The target was a thioredoxin-dependent peroxiredoxin, a peroxide-reducing enzyme, from Mucoromycotina. Its site comprised a helix and loops near the N-terminus, the end of a later helix, and an exposed strand edge.

Target sequence: MTSIPTSETQRRIPNGTLQHVPYDPNEDLKACPIPQPYKIHEQLKGKKAVIFGIPGPFTPGCSNTHVPGFLTSRDALQAKGISEVVCLSVTDGFVMNAFGKVSDAKDKIIMAGDGSAEYCKALGLDQDLTKNGMGIRSKRFAIVVDDLVVKYIGVEQQRGVTVSGAEAVLAKL

Starting 69-residue minibinder: QINWSDSMTDDEYIRGGFIQMVNFAMKTDDGKSSYTAEDLDKAWDRFLEYLREQGYGDFLEKVLKAYLQ

Structure prediction before any mutation:
């Protein structure tokens, strides 16, 4: 019988590819640059990172609470070793880029689209919001990884930002 | 419900193992909304034991092989 692998190996986040527009401080507000791949394993290997999911850009909880919370806490996260903060939503990279500009995310949060919901489904964190006119979306969540090993998962079971917010993440670092 | 085939890639086995472990943990820990590293280790151990008890040994071996790469 082969030995059971270590817990760190068992907790490796799945690979996947999101779409994002790299931050450009000179990008015009109305510009629509072509999104580029953001390959989860390639981009996060060797890094300590937060991936958080929002059900939809330009919605009240996401725009007023979740994203601003991570922006406000970005320096505190960096001080605890977080080098990447990724905001994921089931939409395309064009929409996520525009959301990043409106949210003043700059180089602080990578705004990434999971347009097919493939990655959210790979995480088991998709939900059906068709009755809300939104189709398949992600749940509201936060995941902390260290060199691809999952260290924390918080998934909101009700409206609001509690276990998936920057404060909850900081408390676990 | 475990769905797998011999033609799946290592990445597909990793995805399948992760999804099944998270779903298993959420079913057995009704109402729990966050998982620390320790929580995930315990959930993984329960999941592996479940796979052995239910006869999913072939799937278990492929998942473990894929994770060891």
């Amino acid at each position: 019988m082969t030995s059971i692998p270590t817990s760190e190996t068992q907790r490796r986040i799945p690979n996947g590819t999101l779409q994002h527009v790299p931050y450009d401080p000179n990008e015009d507000l109305k510009a629509c640059p072509i999104p580029q791949p953001y390959k989860i394993h390639e981009q996060l290997k060797g890094k300590k990172a937060v991936i958080f999911g929002i059900p939809g850009p330009f919605t009240p909880g996401c725009s007023n609470t979740h994203v601003p919370g991570f922006l406000t806490s970005r320096d505190a996260l960096q001080a605890k070793g977080i080098s990447e903060v990724v905001c994921l939503s089931v939409t395309d990279g064009f929409v996520m880029n525009a959301f990043g500009k409106v949210s003043d995310a700059k180089d602080k949060i990578i705004m990434a689209g999971d347009g097919s919901a493939e990655y959210c489904k790979a995480l088991g964190l998709d939900q059906d919001l068709t009755k809300n006119g939104m189709g398949i979306r992600s749940k509201r969540f936060a995941i902390v990884v260290d060199d691809l090993v999952v260290k924390y998962i918080g998934v909101e079971q009700q409206r609001g930002v509690t276990v998936s917010g920057a404060e909850a993440v900081l408390a676990k670092l | 419900q475990i769905n797998w085939s011999d033609s799946m890639t290592d990445d597909e086995y990793i995805r399948g193992g992760f999804i099944q472990m998270v779903n298993f943990a959420m079913k057995t820990d009704d109402g729990k909304s966050s998982y620390t590293a320790e929580d995930l280790d315990k959930a993984w151990d329960r999941f592996l034991e479940y796979l052995r008890e239910q006869g999913y040994g072939d799937f278990l071996e492929k998942v473990l092989k894929a994770y060891l790469q």

All structures and binding effects were computed rather than measured, and may be mistaken.

In the starting model, the backbones of binder Ser33, Tyr35 and Ala37 hydrogen-bonded to the target's strand edge, while three binder helices covered the neighbouring surface. Each design was made from the incumbent, the best design so far. Residues belong to the binder unless identified as the target's.

## Design 1: positions 37 and 41

With isoleucine in place of Ala37 and proline in place of Asp41, interaction was predicted to be disfavoured. Ala37 had rested against target Lys151, while Asp41 had hydrogen-bonded to target Ser7 and formed a salt bridge with target Arg11. The variant could not be placed reliably, so its contacts were unknown. Proline may have distorted the second helix. The start remained the incumbent.

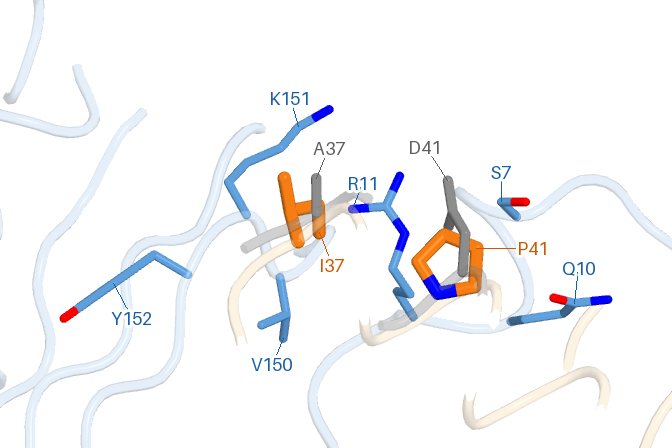
Ile37 and Pro41 overlaid on the earlier pose near target Ser7, Arg11 and Lys151, with old side chains gray, new ones orange and target residues blue. In every panel, a dashed line is a polar contact in that particular model; a bond that most other predictions lack is treated as absent in the text.

## Design 2: position 37

With aspartate in place of Ala37, predicted binding went down, and the substitution was dropped. Again no trustworthy pose emerged. Alanine may suit this spot, where the two backbones meet, better than bulkier or charged residues.

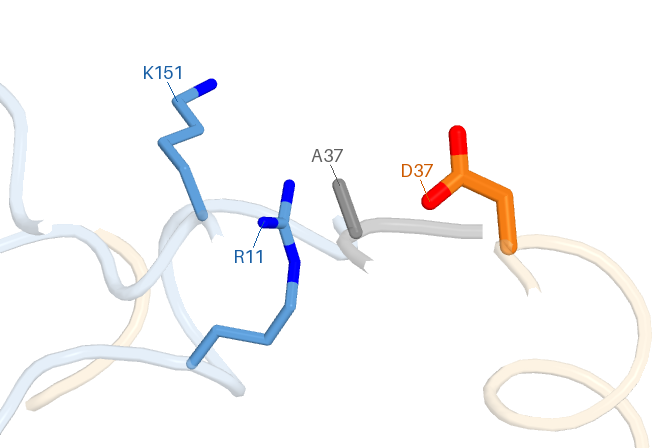
Asp37 overlaid on the earlier pose beside target Arg11 and Lys151.

## Design 3: positions 15 and 19

Introducing glutamine in place of Arg15 and serine in place of Ile19 gave far tighter predicted binding. Both positions kept their contact with target Ala122. Gln15 added a hydrogen bond to the backbone of target Asn15, and Ser19 made a backbone-to-backbone bond with target Ala122. Val22 also reached target Gly124, suggesting that a smaller residue at 19 let the first helix settle closer. This design became the incumbent.

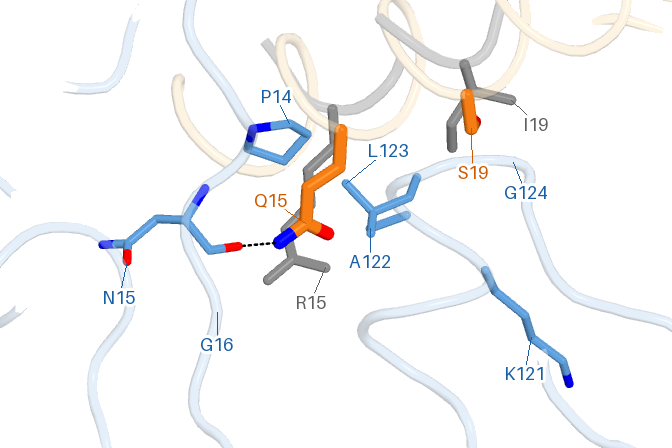
Gln15 and Ser19 with target Asn15, Ala122 and Gly124.

## Design 4: positions 30 and 68

The computed effect of proline in place of Asp30 and alanine in place of Leu68 was favourable. Asp30 had lacked a stable contact, and Pro30 only grazed target Gln157. Position 68 traded a faint contact with target Thr9 for faint ones with target Ser3 and Pro5. These contacts did not explain the gain, though proline may have stiffened its loop. Both substitutions were carried forward.

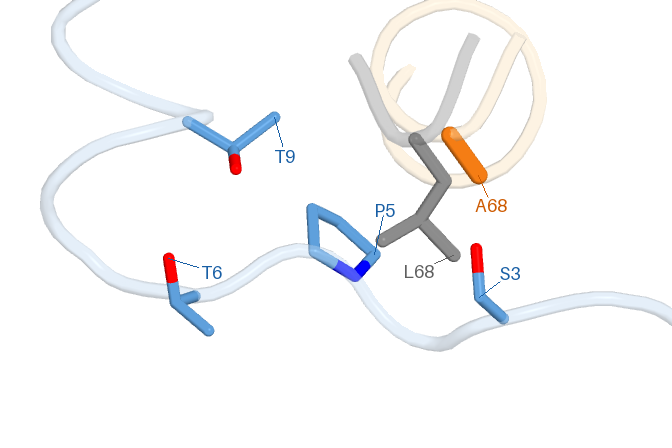
Alanine in place of Leu68, near target Ser3, Pro5 and Thr9.

## Design 5: positions 33 and 67

Judged against the incumbent, a design with phenylalanine in place of Ser33 and serine in place of Tyr67 had a far looser predicted hold. Phe33 kept the loop's backbone bond to target Val155. In the third helix, Tyr67 had lain against target Thr9, Gln10 and Arg12, hydrogen-bonding to the last two, whereas Ser67 met only target Pro5. Losing the ring was the likelier cause, though it was not tested alone. Neither substitution was kept.

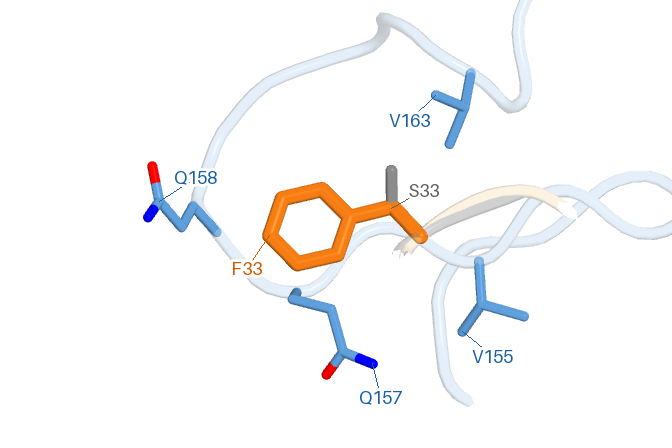
Phenylalanine in place of Ser33, near target Val155, Gln157 and Val163.

## Design 6: positions 40 and 41

With isoleucine in place of Leu40 and glutamine in place of Asp41, the modelled interaction was essentially unaffected. Ile40 retained leucine's contacts with target Arg11, Val150 and Ile153 and added target Tyr152. Gln41 lost the salt bridge, which was therefore either dispensable or offset by the new packing. The incumbent stayed.

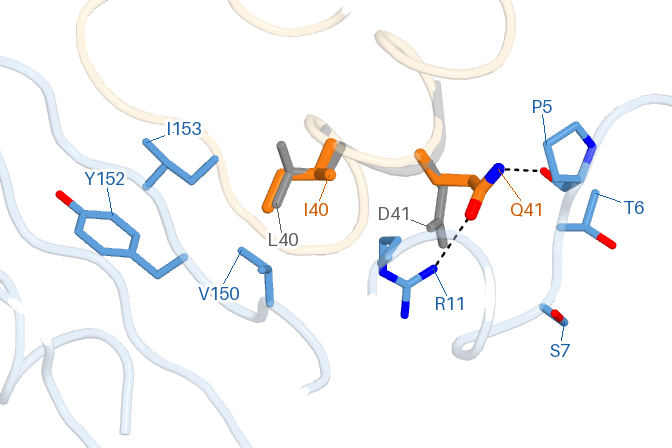
Ile40 and Gln41 with target Ser7, Arg11, Val150, Tyr152 and Ile153.

## Design 7: position 15

When arginine was put back in place of Gln15, predicted binding stayed about flat. Contact with target Ala122 persisted, but the hydrogen bond to target Asn15 disappeared. That bond apparently mattered little, which pointed to Ser19 as the main source of the gain in design 3. Gln15 was retained.

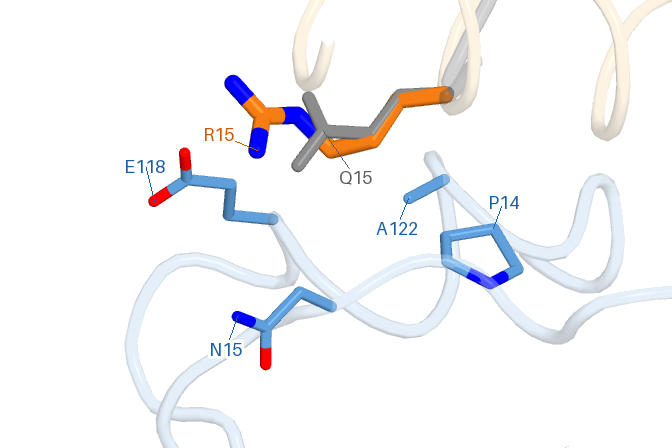
Arginine in place of Gln15, near target Asn15 and Ala122.

## Design 8: positions 41 and 44

Introducing leucine in place of Asp41 and histidine in place of Trp44 gave far looser predicted binding. Leu41 still touched target Ser7 but could not pair with target Arg11. His44 stayed against target Gln10, hydrogen-bonding to its side chain instead of its backbone. Since design 6 had tolerated losing the salt bridge, the smaller ring or a greasy residue at 41 seemed more likely responsible. Both substitutions were dropped.

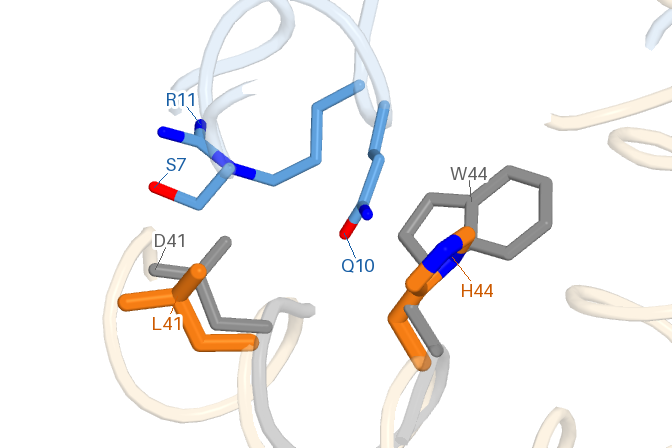
Leu41 and His44 with target Ser7, Gln10 and Arg11.

## Design 9: positions 35 and 67

The computed effect of leucine in place of Tyr35 and histidine in place of Tyr67 was strongly unfavourable. Leu35 preserved the strand's backbone bond to target Ile153, but His67 merely brushed target Thr9 and Gln10, making none of tyrosine's hydrogen bonds. This again implicated Tyr67, although removing Tyr35 could also have unsettled the binder's fold. The incumbent was unchanged.

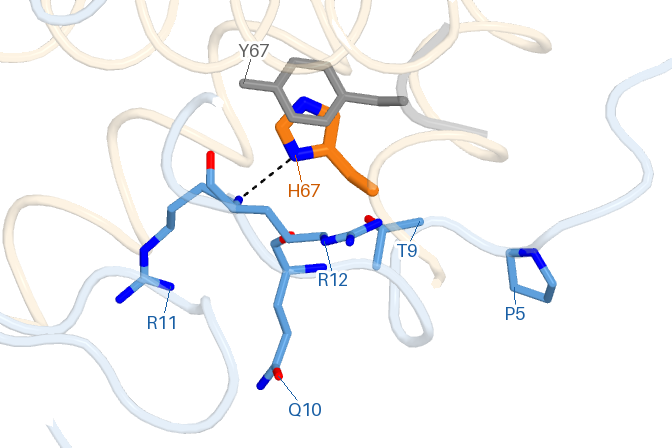
Histidine in place of Tyr67, near target Thr9, Gln10 and Arg12.

## Design 10: position 32

Compared with the incumbent, the design with leucine in place of Lys32 had a far looser modelled hold and was set aside. The loop's backbone bond to target Gln157 survived, so local contacts offered no explanation. Farther away, Ser19 and Val22 lost their packing against target Ala122 and Gly124, while Phe18 gained contacts with target residues 11 to 13, suggesting that the first helix had shifted.

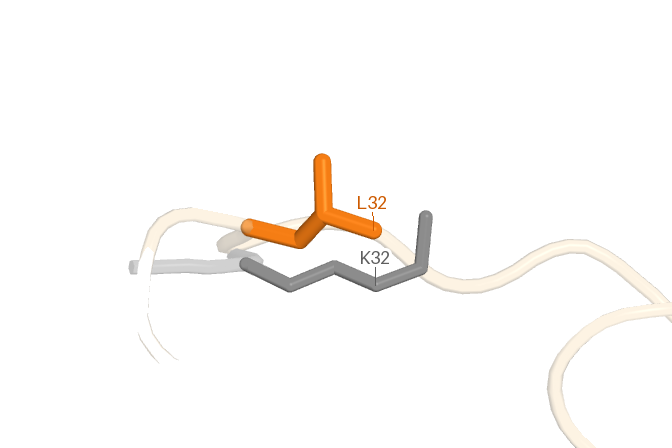
Leucine in place of Lys32, with no target residue near enough to draw.

## Design 11: positions 23 and 29

With lysine in place of Asn23 and glutamate in place of Asp29, interaction was predicted to be largely unaffected. Asn23, in the first helix, had skimmed target Gly124. Lys23 settled against it and formed a salt bridge with target Asp126, while loop position 29 still had no lasting contact. The new charge pair may have done little more than repay the cost of shedding water. Neither substitution was adopted.

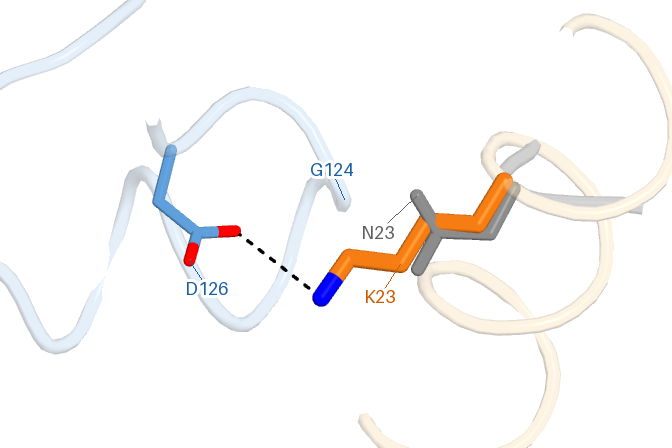
Lysine in place of Asn23, beside target Gly124 and Asp126.

## Design 12: positions 26 and 66

With phenylalanine in place of Met26 and glutamate in place of Ala66, predicted binding fell sharply. Phe26 touched target Val155 as methionine had, and Glu66 lost alanine's slight contact with target Arg12. Neighbouring Tyr67 let go of target Gln10 and lost one bond to target Arg12. That disturbance may explain the fall, but it could not be assigned to either substitution, and both were discarded.

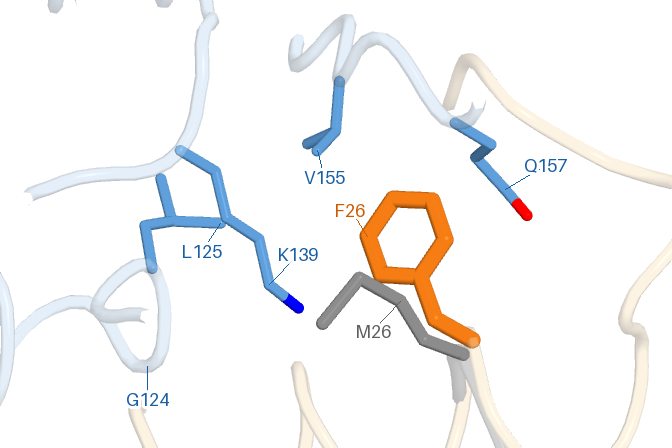
Phenylalanine in place of Met26, near target Leu125, Lys139 and Val155.

## Design 13: positions 22 and 40

Introducing isoleucine in place of Val22 and aspartate in place of Leu40 produced much looser computed binding. Ile22 still met target Gly124. Asp40 formed a salt bridge with target Arg11 but gave up target Val150 and Ile153, and Trp44 left target Gln10. A charge probably suited this hydrophobic patch poorly, given that isoleucine had been tolerated there. The incumbent stood.

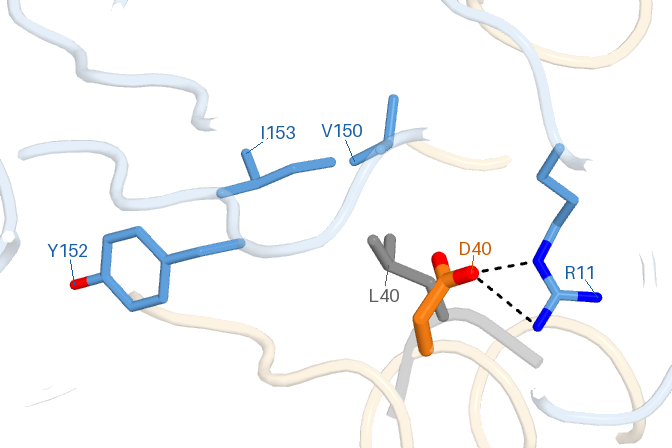
Aspartate in place of Leu40, among target Arg11, Val150 and Ile153.

## Design 14: positions 23 and 34

The predicted effect of glutamine in place of Asn23 and isoleucine in place of Ser34 was roughly null. Gln23 sat more fully against target Gly124, and Ile34, on the strand, touched target Tyr152 and Val163 just as serine had. Extra bulk seemed to offer little at these positions, and neither substitution was kept.

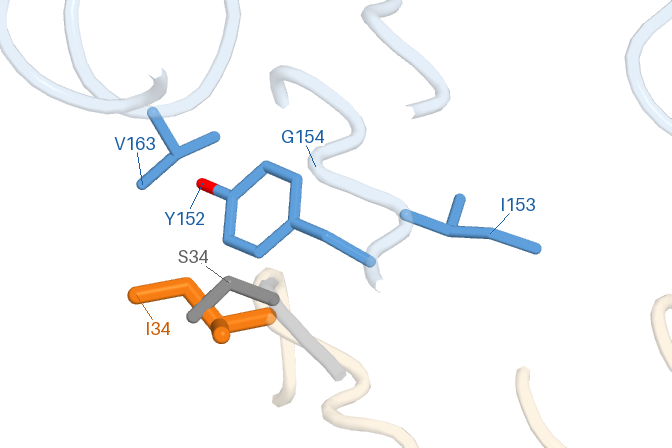
Isoleucine in place of Ser34, near target Tyr152 and Val163.

## Design 15: position 16

Judged against the incumbent, the design with leucine in place of Gly16 had a firmer predicted hold. Neither residue made a consistent target contact, and the only addition was a distant hydrogen bond from Asp41 to target Ser7. Leucine favours helices far more than glycine does, so it may have steadied the first helix. The substitution was kept.

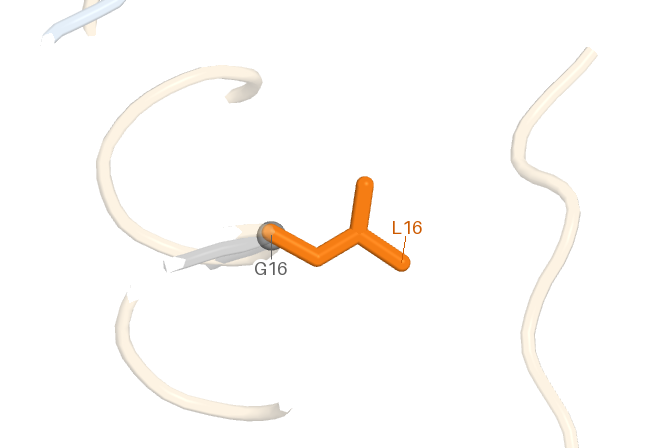
Leucine in place of Gly16, with no target residue close enough to show.

## The best design and what the target favoured

Design 15 was the best overall and was predicted to bind far better than the start. It carried Gln15, Leu16, Ser19, Pro30 and Ala68.

Final sequence: QINWSDSMTDDEYIQLGFSQMVNFAMKTDPGKSSYTAEDLDKAWDRFLEYLREQGYGDFLEKVLKAYAQ

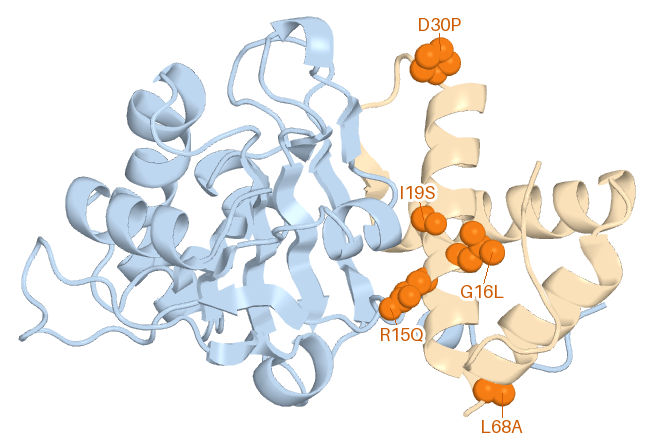
The final complex, with the target pale blue, the binder pale orange and side chains that differ from the start as orange spheres.

The predictions favoured a binder whose backbone at positions 33, 35 and 37 paired with target Val155, Ile153 and Lys151, with alanine preferred at 37. Beside that strand, they favoured an aliphatic residue at 40 against target Val150 and Ile153. Large, hydrogen-bonding aromatics, Trp44 and Tyr67, appeared to suit the target's N-terminal region, although the evidence at 40, 44 and 67 came from paired substitutions. In the first helix, the models favoured a small residue at 19 against target Ala122 and a helix former at 16. Phe18 lay against target Pro14, Leu123 and Val150 but was never varied.

Positions 15, 23, 29 and 34 tolerated the alternatives tried, and added salt bridges brought no evident benefit. The predictions argued against aspartate at 37 and leucine at 32 and, less directly, against a charge at 40, proline at 41, smaller residues at 44 or 67, and phenylalanine at 26 combined with glutamate at 66.